# Side-chain substitutions in a minibinder against a MaoC-like domain protein

Target sequence: MLLKQAWRRTNSCQENHRLLHRVRRLATGNAGPEDAISADRETLKSGARFTATRAFSQDDLAQYSALSGDSNPIHTQRSSAQAAGFAGGCVVHGMLTAGLFPAIIGSNFPGAIYVSQTLKFQQPAFAGDDLVAQVTVLDCVRIKRHYKVTFATSCFKCTTPDAIVVDGTAVALLPG

Starting binder sequence: MELLGPVEFPATRARDGDSTYWLRGVLLFRRPDGDAEVRIYYLERSRDADGILVVHLHREIVRRPTVEEALAAARELVQ

Predicted complex (target, then binder):
Amino acid sequence: MLLKQAWRRTNSCQENHRLLHRVRRLATGNAGPEDAISADRETLKSGARFTATRAFSQDDLAQYSALSGDSNPIHTQRSSAQAAGFAGGCVVHGMLTAGLFPAIIGSNFPGAIYVSQTLKFQQPAFAGDDLVAQVTVLDCVRIKRHYKVTFATSCFKCTTPDAIVVDGTAVALLPG
Amino acid sequence: MELLGPVEFPATRARDGDSTYWLRGVLLFRRPDGDAEVRIYYLERSRDADGILVVHLHREIVRRPTVEEALAAARELVQ
């Protein structure tokens, strides 16, 4: 438990540009499992975890409001959020936080077809909050040239992992 | 904010310590203030102490006054 929490804190709360700057191109020659571009049995074992960190700025919220048509002022006007009882600032759209789940799956498995998603919005997230989104393989079934994968999905605050923002279950078809 | 498009970078894989990194995508935007913004998405794959696969999706943002400068800075970051 402590090692997993330390790993998440190290990777989710550090400046990404320093981490990327340390990355070197290396020819490994042993590219097999590290080519997790496509689904396979090793990648899709139960318990495999896929994560992303994100902090949504007020500008991000304004862009999502404009794109989606969700003009609820609690997302873009701090005074409106405060009047609605949210002392933490502008509220991140619940569906915007849930959008991290398909972003993770689609980035890990290009060509993935998202089939279904259930969601429970447990707590508000505010602009500037450091969020961790995580999808975990629960079940994987081969269907012809695809894998039908069930994921547990959870988004929580980086500093308080028990502070669940949204959770649920996703089903996707991954190309084999 | 205006999406100018995806930018093709060479398929890039790198290793640092126990982790392997893959470049997944690069998107170029024009900001309202006129600056260029490049968003770089890459995967970090590792295994935890129990041998369970863990993959993290990273997003790096580079902003510069021009498209040429932003792309040059992005290229330097992925080298």

The target is a MaoC-like domain-containing protein from Selaginella moellendorffii, and the binder has 79 residues. The site centres on a target strand that includes Arg49 to Arg54, with which the binder's fifth strand pairs. Around it lie target helices bearing Leu20, Asp35, Ser107 and Asn108. All structures and changes in binding described here are computed, not measured. Each design is made from the running best and compared with it.

## R13L/R47A

Binder Arg13 forms a backbone hydrogen bond with target Leu26, while binder Arg47 grazes target Glu42. Predicted affinity following R13L/R47A turns out about the same, and the starting design stays. The binder shifts and Ala47 has no lasting contact, but Leu13 keeps the backbone bond, which requires no particular side chain.

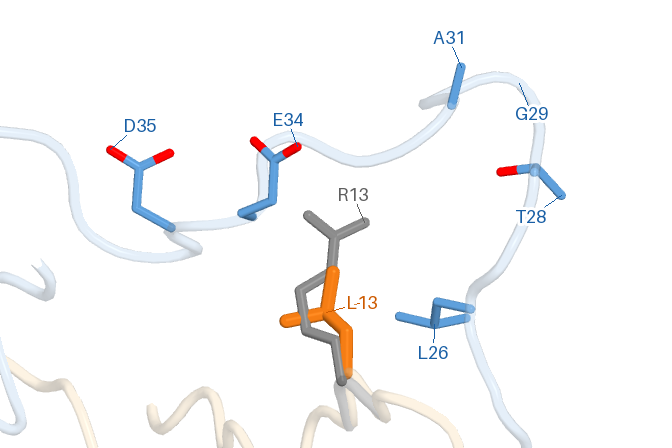
R13L near target Leu26 and Asp35, with the old side chain gray, the new one orange and target residues blue. Each close-up shows one of several predicted models, with close polar atoms joined by dashes; a bond that most other predictions lack is treated as absent in the text.

## W22F/E60R/Q79K

Binder Trp22 lies against target Glu34 and Asp35, hydrogen-bonding to the Glu34 backbone. Binder Glu60 contacts target Leu20, and binder Gln79 brushes target Val23 and Arg25. With all three substituted, binding is likely to be better, and this design becomes the running best. The binder settles differently, with Phe22 against Asp35 and neither Arg60 nor Lys79 steadily engaged. The contacts do not explain the gain, and no single substitution can be credited.

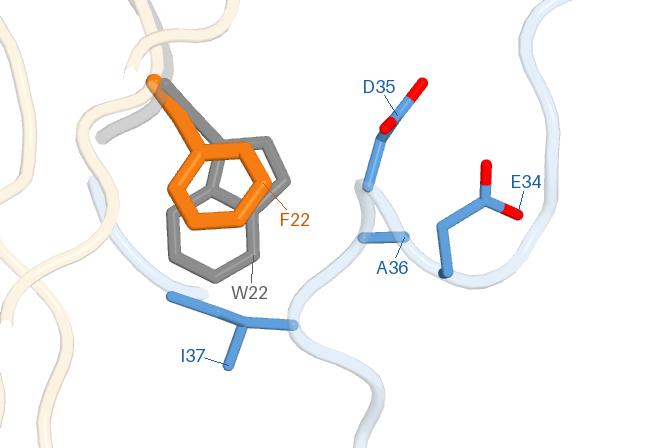
W22F beside target Glu34 to Ile37.

## D16N/V55I

Binder Asp16 has no lasting contact. Binder Val55, on the pairing strand, touches target Ile37 and Phe50 and forms backbone bonds with target Arg49 and Thr51. The model indicates impaired binding for D16N/V55I. Asn16 reaches target Arg22, but Ile55 loses Ile37, and the repositioned binder gives up the salt bridge from its Arg13 to target Asp35. The larger isoleucine may fit poorly, although its effect is not isolated.

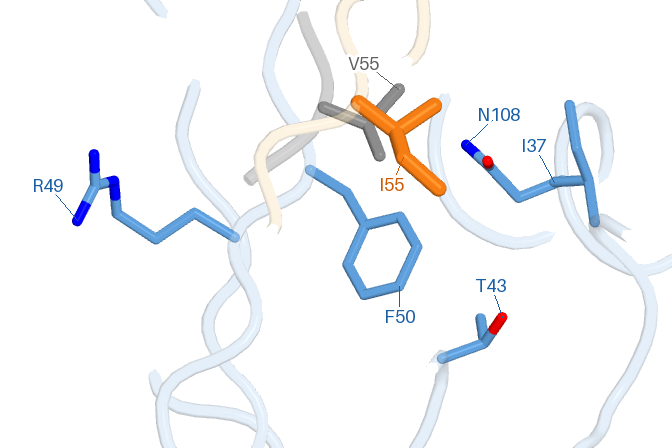
V55I among target Ile37, Phe50 and Asn108.

## V78L

Val78, in the binder's helix, only skims target Val23. Computed affinity following V78L is lower. Leu78 skims target Arg25 instead, and binder Ala14 and Tyr21 gain contact with Val23, so the contacts leave the decline unexplained.

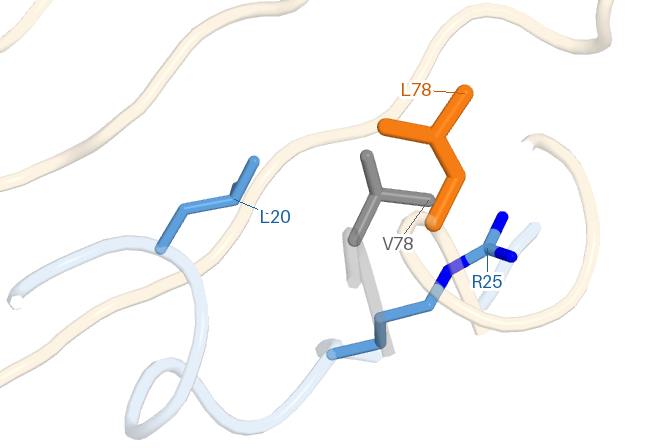
V78L near target Leu20 and Arg25.

## H56G

Binder His56 covers target Thr51 to Thr53 and hydrogen-bonds to Thr51. If H56G is made, binding is likely to be poorer. Gly56 retains only a faint contact with Thr51. Removing the ring probably costs both packing and polar bonding, and glycine may also loosen the strand.

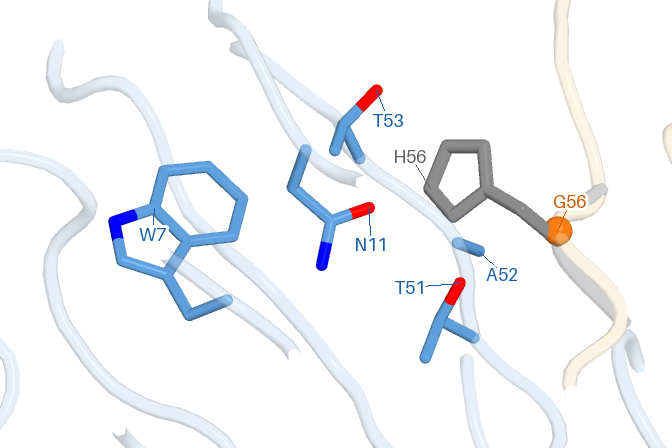
H56G beside target Trp7 and Thr51 to Thr53.

## R24M

Arg24, on the binder's third strand, hydrogen-bonds to the backbone of target Ser107. The model gives severely impaired binding for R24M and cannot place the binder reliably. Methionine is long but cannot donate a side-chain hydrogen bond, suggesting that the polar end of arginine matters here.

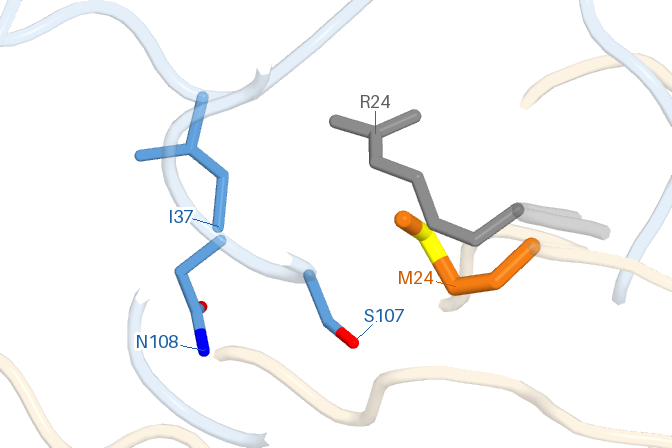
R24M near target Ser107 and Asn108.

## H56Y/V78I

Binder His56 bonds to target Thr51, whereas binder Val78 is marginal, next to target Val23. Predicted affinity following H56Y/V78I turns out far lower, with no dependable arrangement of the complex. Tyrosine may be too large for the histidine's place, but Ile78 could also contribute.

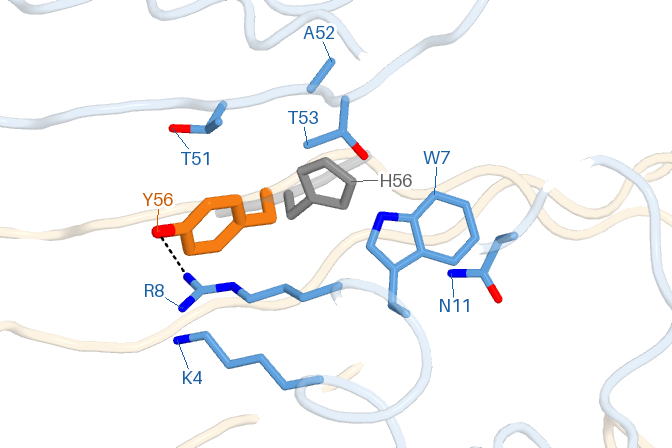
H56Y near target Trp7, Asn11 and Thr51.

## F22L/R59K

Binder Phe22 rests against target Asp35, and binder Arg59 lies against the like-charged target Arg54. With F22L/R59K, binding is expected to be much poorer. The binder's position becomes uncertain, leaving the cause unresolved. Leucine removes the flat ring, while lysine preserves the potential repulsion.

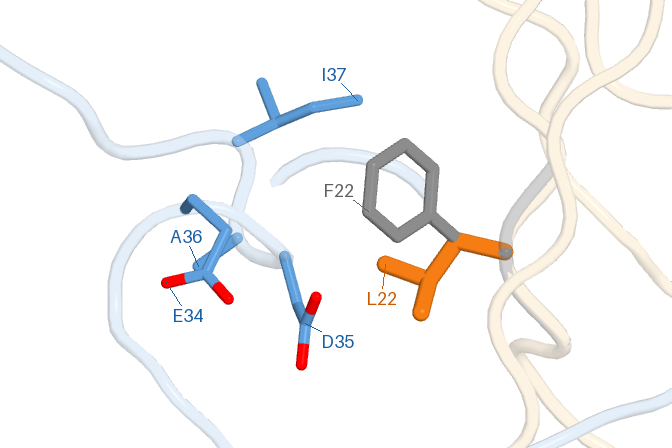
F22L, laid onto the earlier design's pose, beside target Asp35 and Ile37.

## R24K/D48E/V78L

Binder Arg24 bonds to target Ser107, binder Asp48 forms a salt bridge with target Arg49, and binder Val78 grazes target Val23. The prediction for this combination is greatly impaired binding, without a trustworthy structure. Both charges are conserved, so side-chain geometry may matter, though V78L is already unfavorable alone.

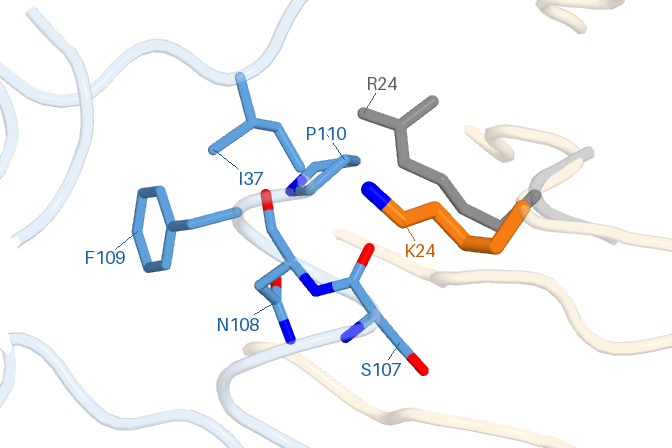
R24K, laid onto the earlier design's pose, near target Ser107 and Pro110.

## V55S

Binder Val55 sits against target Ile37 and Phe50. Predicted affinity following V55S turns out higher, and the design becomes the running best. Ser55 gives up those hydrophobic contacts but keeps the strand pairing and adds a hydrogen bond to target Asn108. Binder Arg24 and Leu43 now press against target Ser107, and binder Leu57 against target Ala103. A small hydroxyl side chain probably satisfies Asn108 while letting this helix approach more closely.

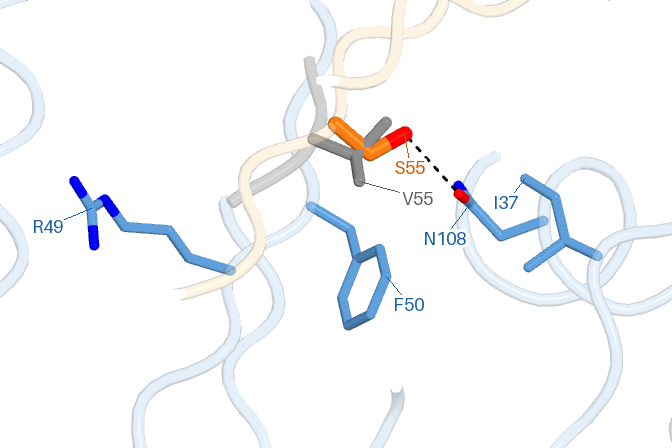
V55S among target Ile37, Phe50 and Asn108.

## Y42F/S55N

Binder Tyr42 has no persistent partner, while binder Ser55 bonds to target Asn108 and the target strand. If Y42F/S55N is made, binding is likely to be far poorer. Phe42 reaches target Val23, but Asn55 lacks the Asn108 bond, and binder positions 53 and 55 both lose their backbone bonds to target Arg49. Asparagine may be too bulky to preserve the pairing, although Y42F is not tested separately.

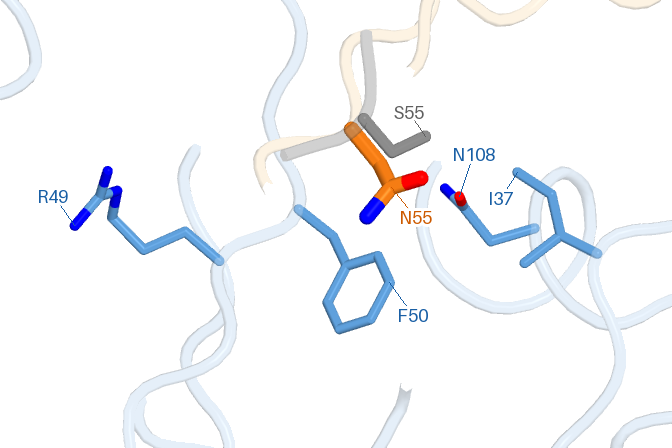
S55N near target Arg49, Phe50 and Asn108.

## R24D/V54Q

Binder Arg24 contacts target Ser107 and bonds to its backbone, and binder Val54 lies along target Arg49. The model indicates impaired binding for R24D/V54Q. Both new residues keep these partners, with Asp24 bonding to the serine side chain instead. The binder moves, however, and its Asp48 loses the salt bridge to Arg49. A different bonding geometry at position 24 may account for part of this.

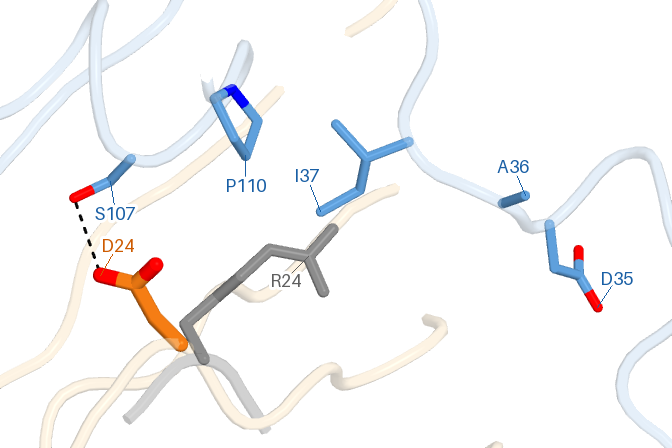
R24D near target Ile37 and Ser107.

## L43R/K79Q

Binder Leu43 lies against target Ser107 and Asn108, and binder Lys79 brushes target Arg25. Computed affinity following L43R/K79Q is far lower, and no reliable binding position emerges. A long, charged arginine plausibly fits badly in the leucine's place, though the terminal substitution may share responsibility.

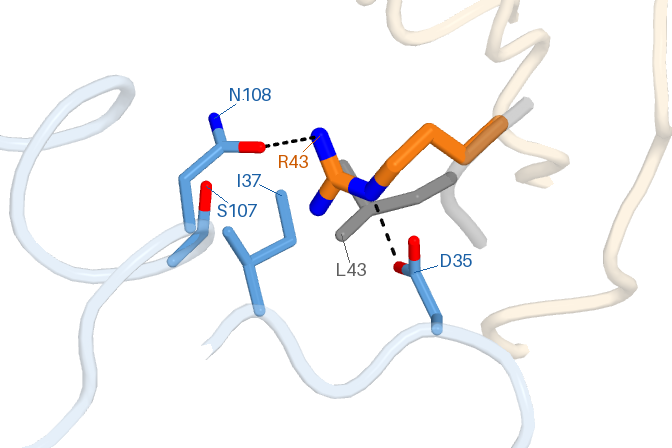
L43R beside target Ser107 and Asn108.

## A11F/F22R

Binder Ala11, in a loop, contacts target Ala31, and binder Phe22 contacts target Asp35 and Ile37. With A11F/F22R, binding is likely to be comparable, so the running best stands. Phe11 only skims the target. Arg22 keeps Ile37 and bonds to the Asp35 backbone, suggesting that a long polar side chain can stand in for the ring.

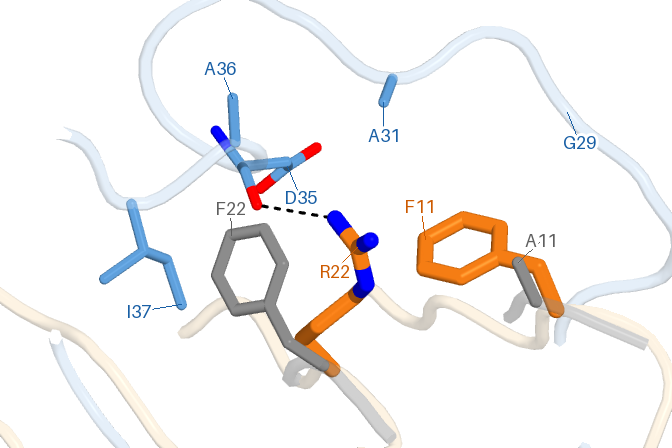
A11F/F22R near target Ala31, Asp35 and Ile37, with the old binder laid onto the new pose.

## S55V/V78L/K79Q

Binder Ser55 bonds to target Asn108, while binder Val78 and Lys79 lightly touch target Arg25. The model gives severely impaired binding for the three substitutions together. Val55 regains target Ile37 and Phe50 but loses the Asn108 bond, and the terminal residues remain peripheral. The decline agrees with the separate results for V55S and V78L.

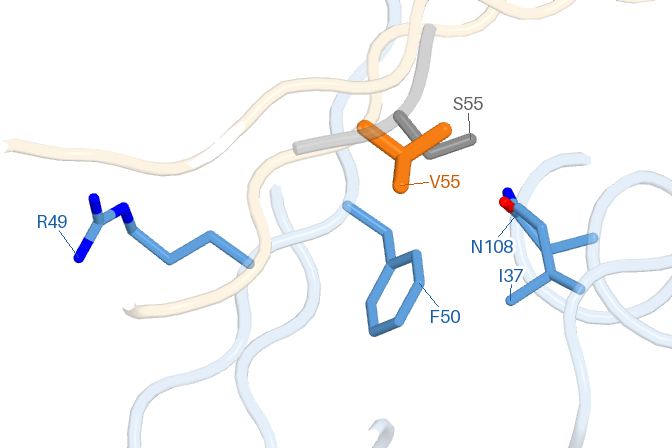
S55V among target Ile37, Phe50 and Asn108.

## S19T/R59Q

Binder Ser19 makes no lasting contact, and binder Arg59 still lies against target Arg54. Predicted affinity following S19T/R59Q turns out higher, making this the running best. Thr19 stays unengaged, while Gln59 keeps the Arg54 contact without the positive charge. Binder Arg31 and Arg39 gain salt bridges to target Asp59 and Asp60, respectively. Relief of repulsion is a plausible cause, although Thr19 could act through the fold.

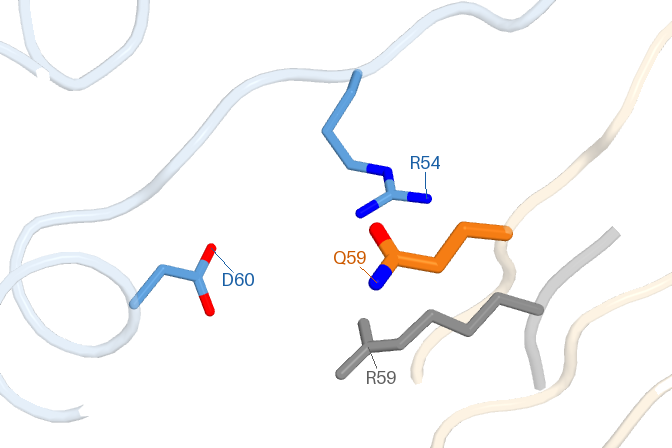
R59Q near target Arg54 and Asp60.

## A14Y/F22N/V78D

Binder Ala14 touches target Val23 and Leu26, binder Phe22 touches target Ala36, and binder Val78 has no steady partner. If A14Y/F22N/V78D is made, binding is likely to be poorer. Tyr14 keeps only Val23, and neither Asn22 nor Asp78 engages the target. Lost packing at positions 14 and 22 may explain the decline.

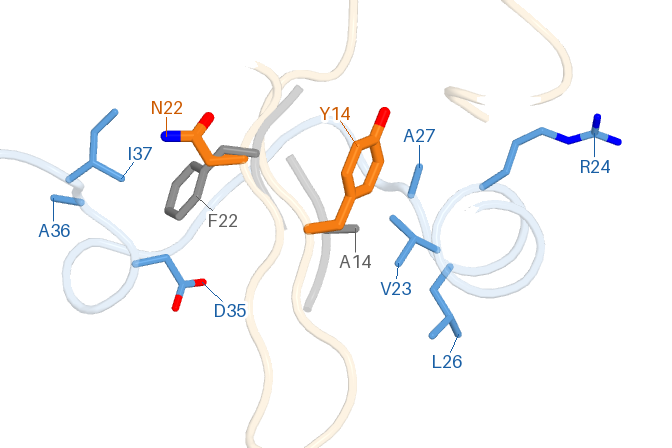
A14Y/F22N near target Val23, Leu26 and Ala36.

## The resulting design and the needs of the target

The best design overall carries S19T/W22F/V55S/R59Q/E60R/Q79K. It is predicted to bind far better than the starting design, with a confidently modelled interface.

Final binder sequence: MELLGPVEFPATRARDGDTTYFLRGVLLFRRPDGDAEVRIYYLERSRDADGILVSHLHQRIVRRPTVEEALAAARELVK

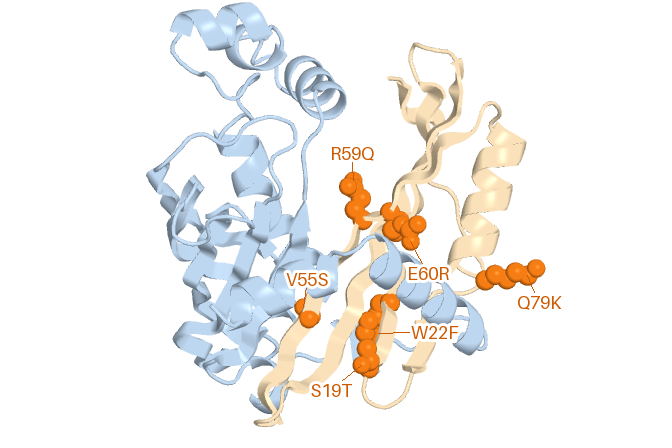
The whole final complex, with the target pale blue, the binder pale orange and the side chains that differ from the start as orange spheres.

The predictions favor an intact pairing of binder residues 53, 55 and 57 with target Arg49 and Thr51. On the binder, single substitutions support a small, hydrogen-bonding serine at 55 facing target Asn108, histidine at 56 over target Thr51 to Thr53, and arginine at 24 for the target Ser107 backbone.

Combined substitutions more tentatively favor leucine at 43, phenylalanine or arginine at 22, and neutral glutamine at 59 beside target Arg54. Salt bridges from binder residues 13, 31, 39 and 48 complete the modelled interface. The predictions argue against larger side chains at 55, glycine or tyrosine at 56, replacement of Arg24, positive charge at 43 or 59, and leucine at 78, despite that position's slight contact with the target.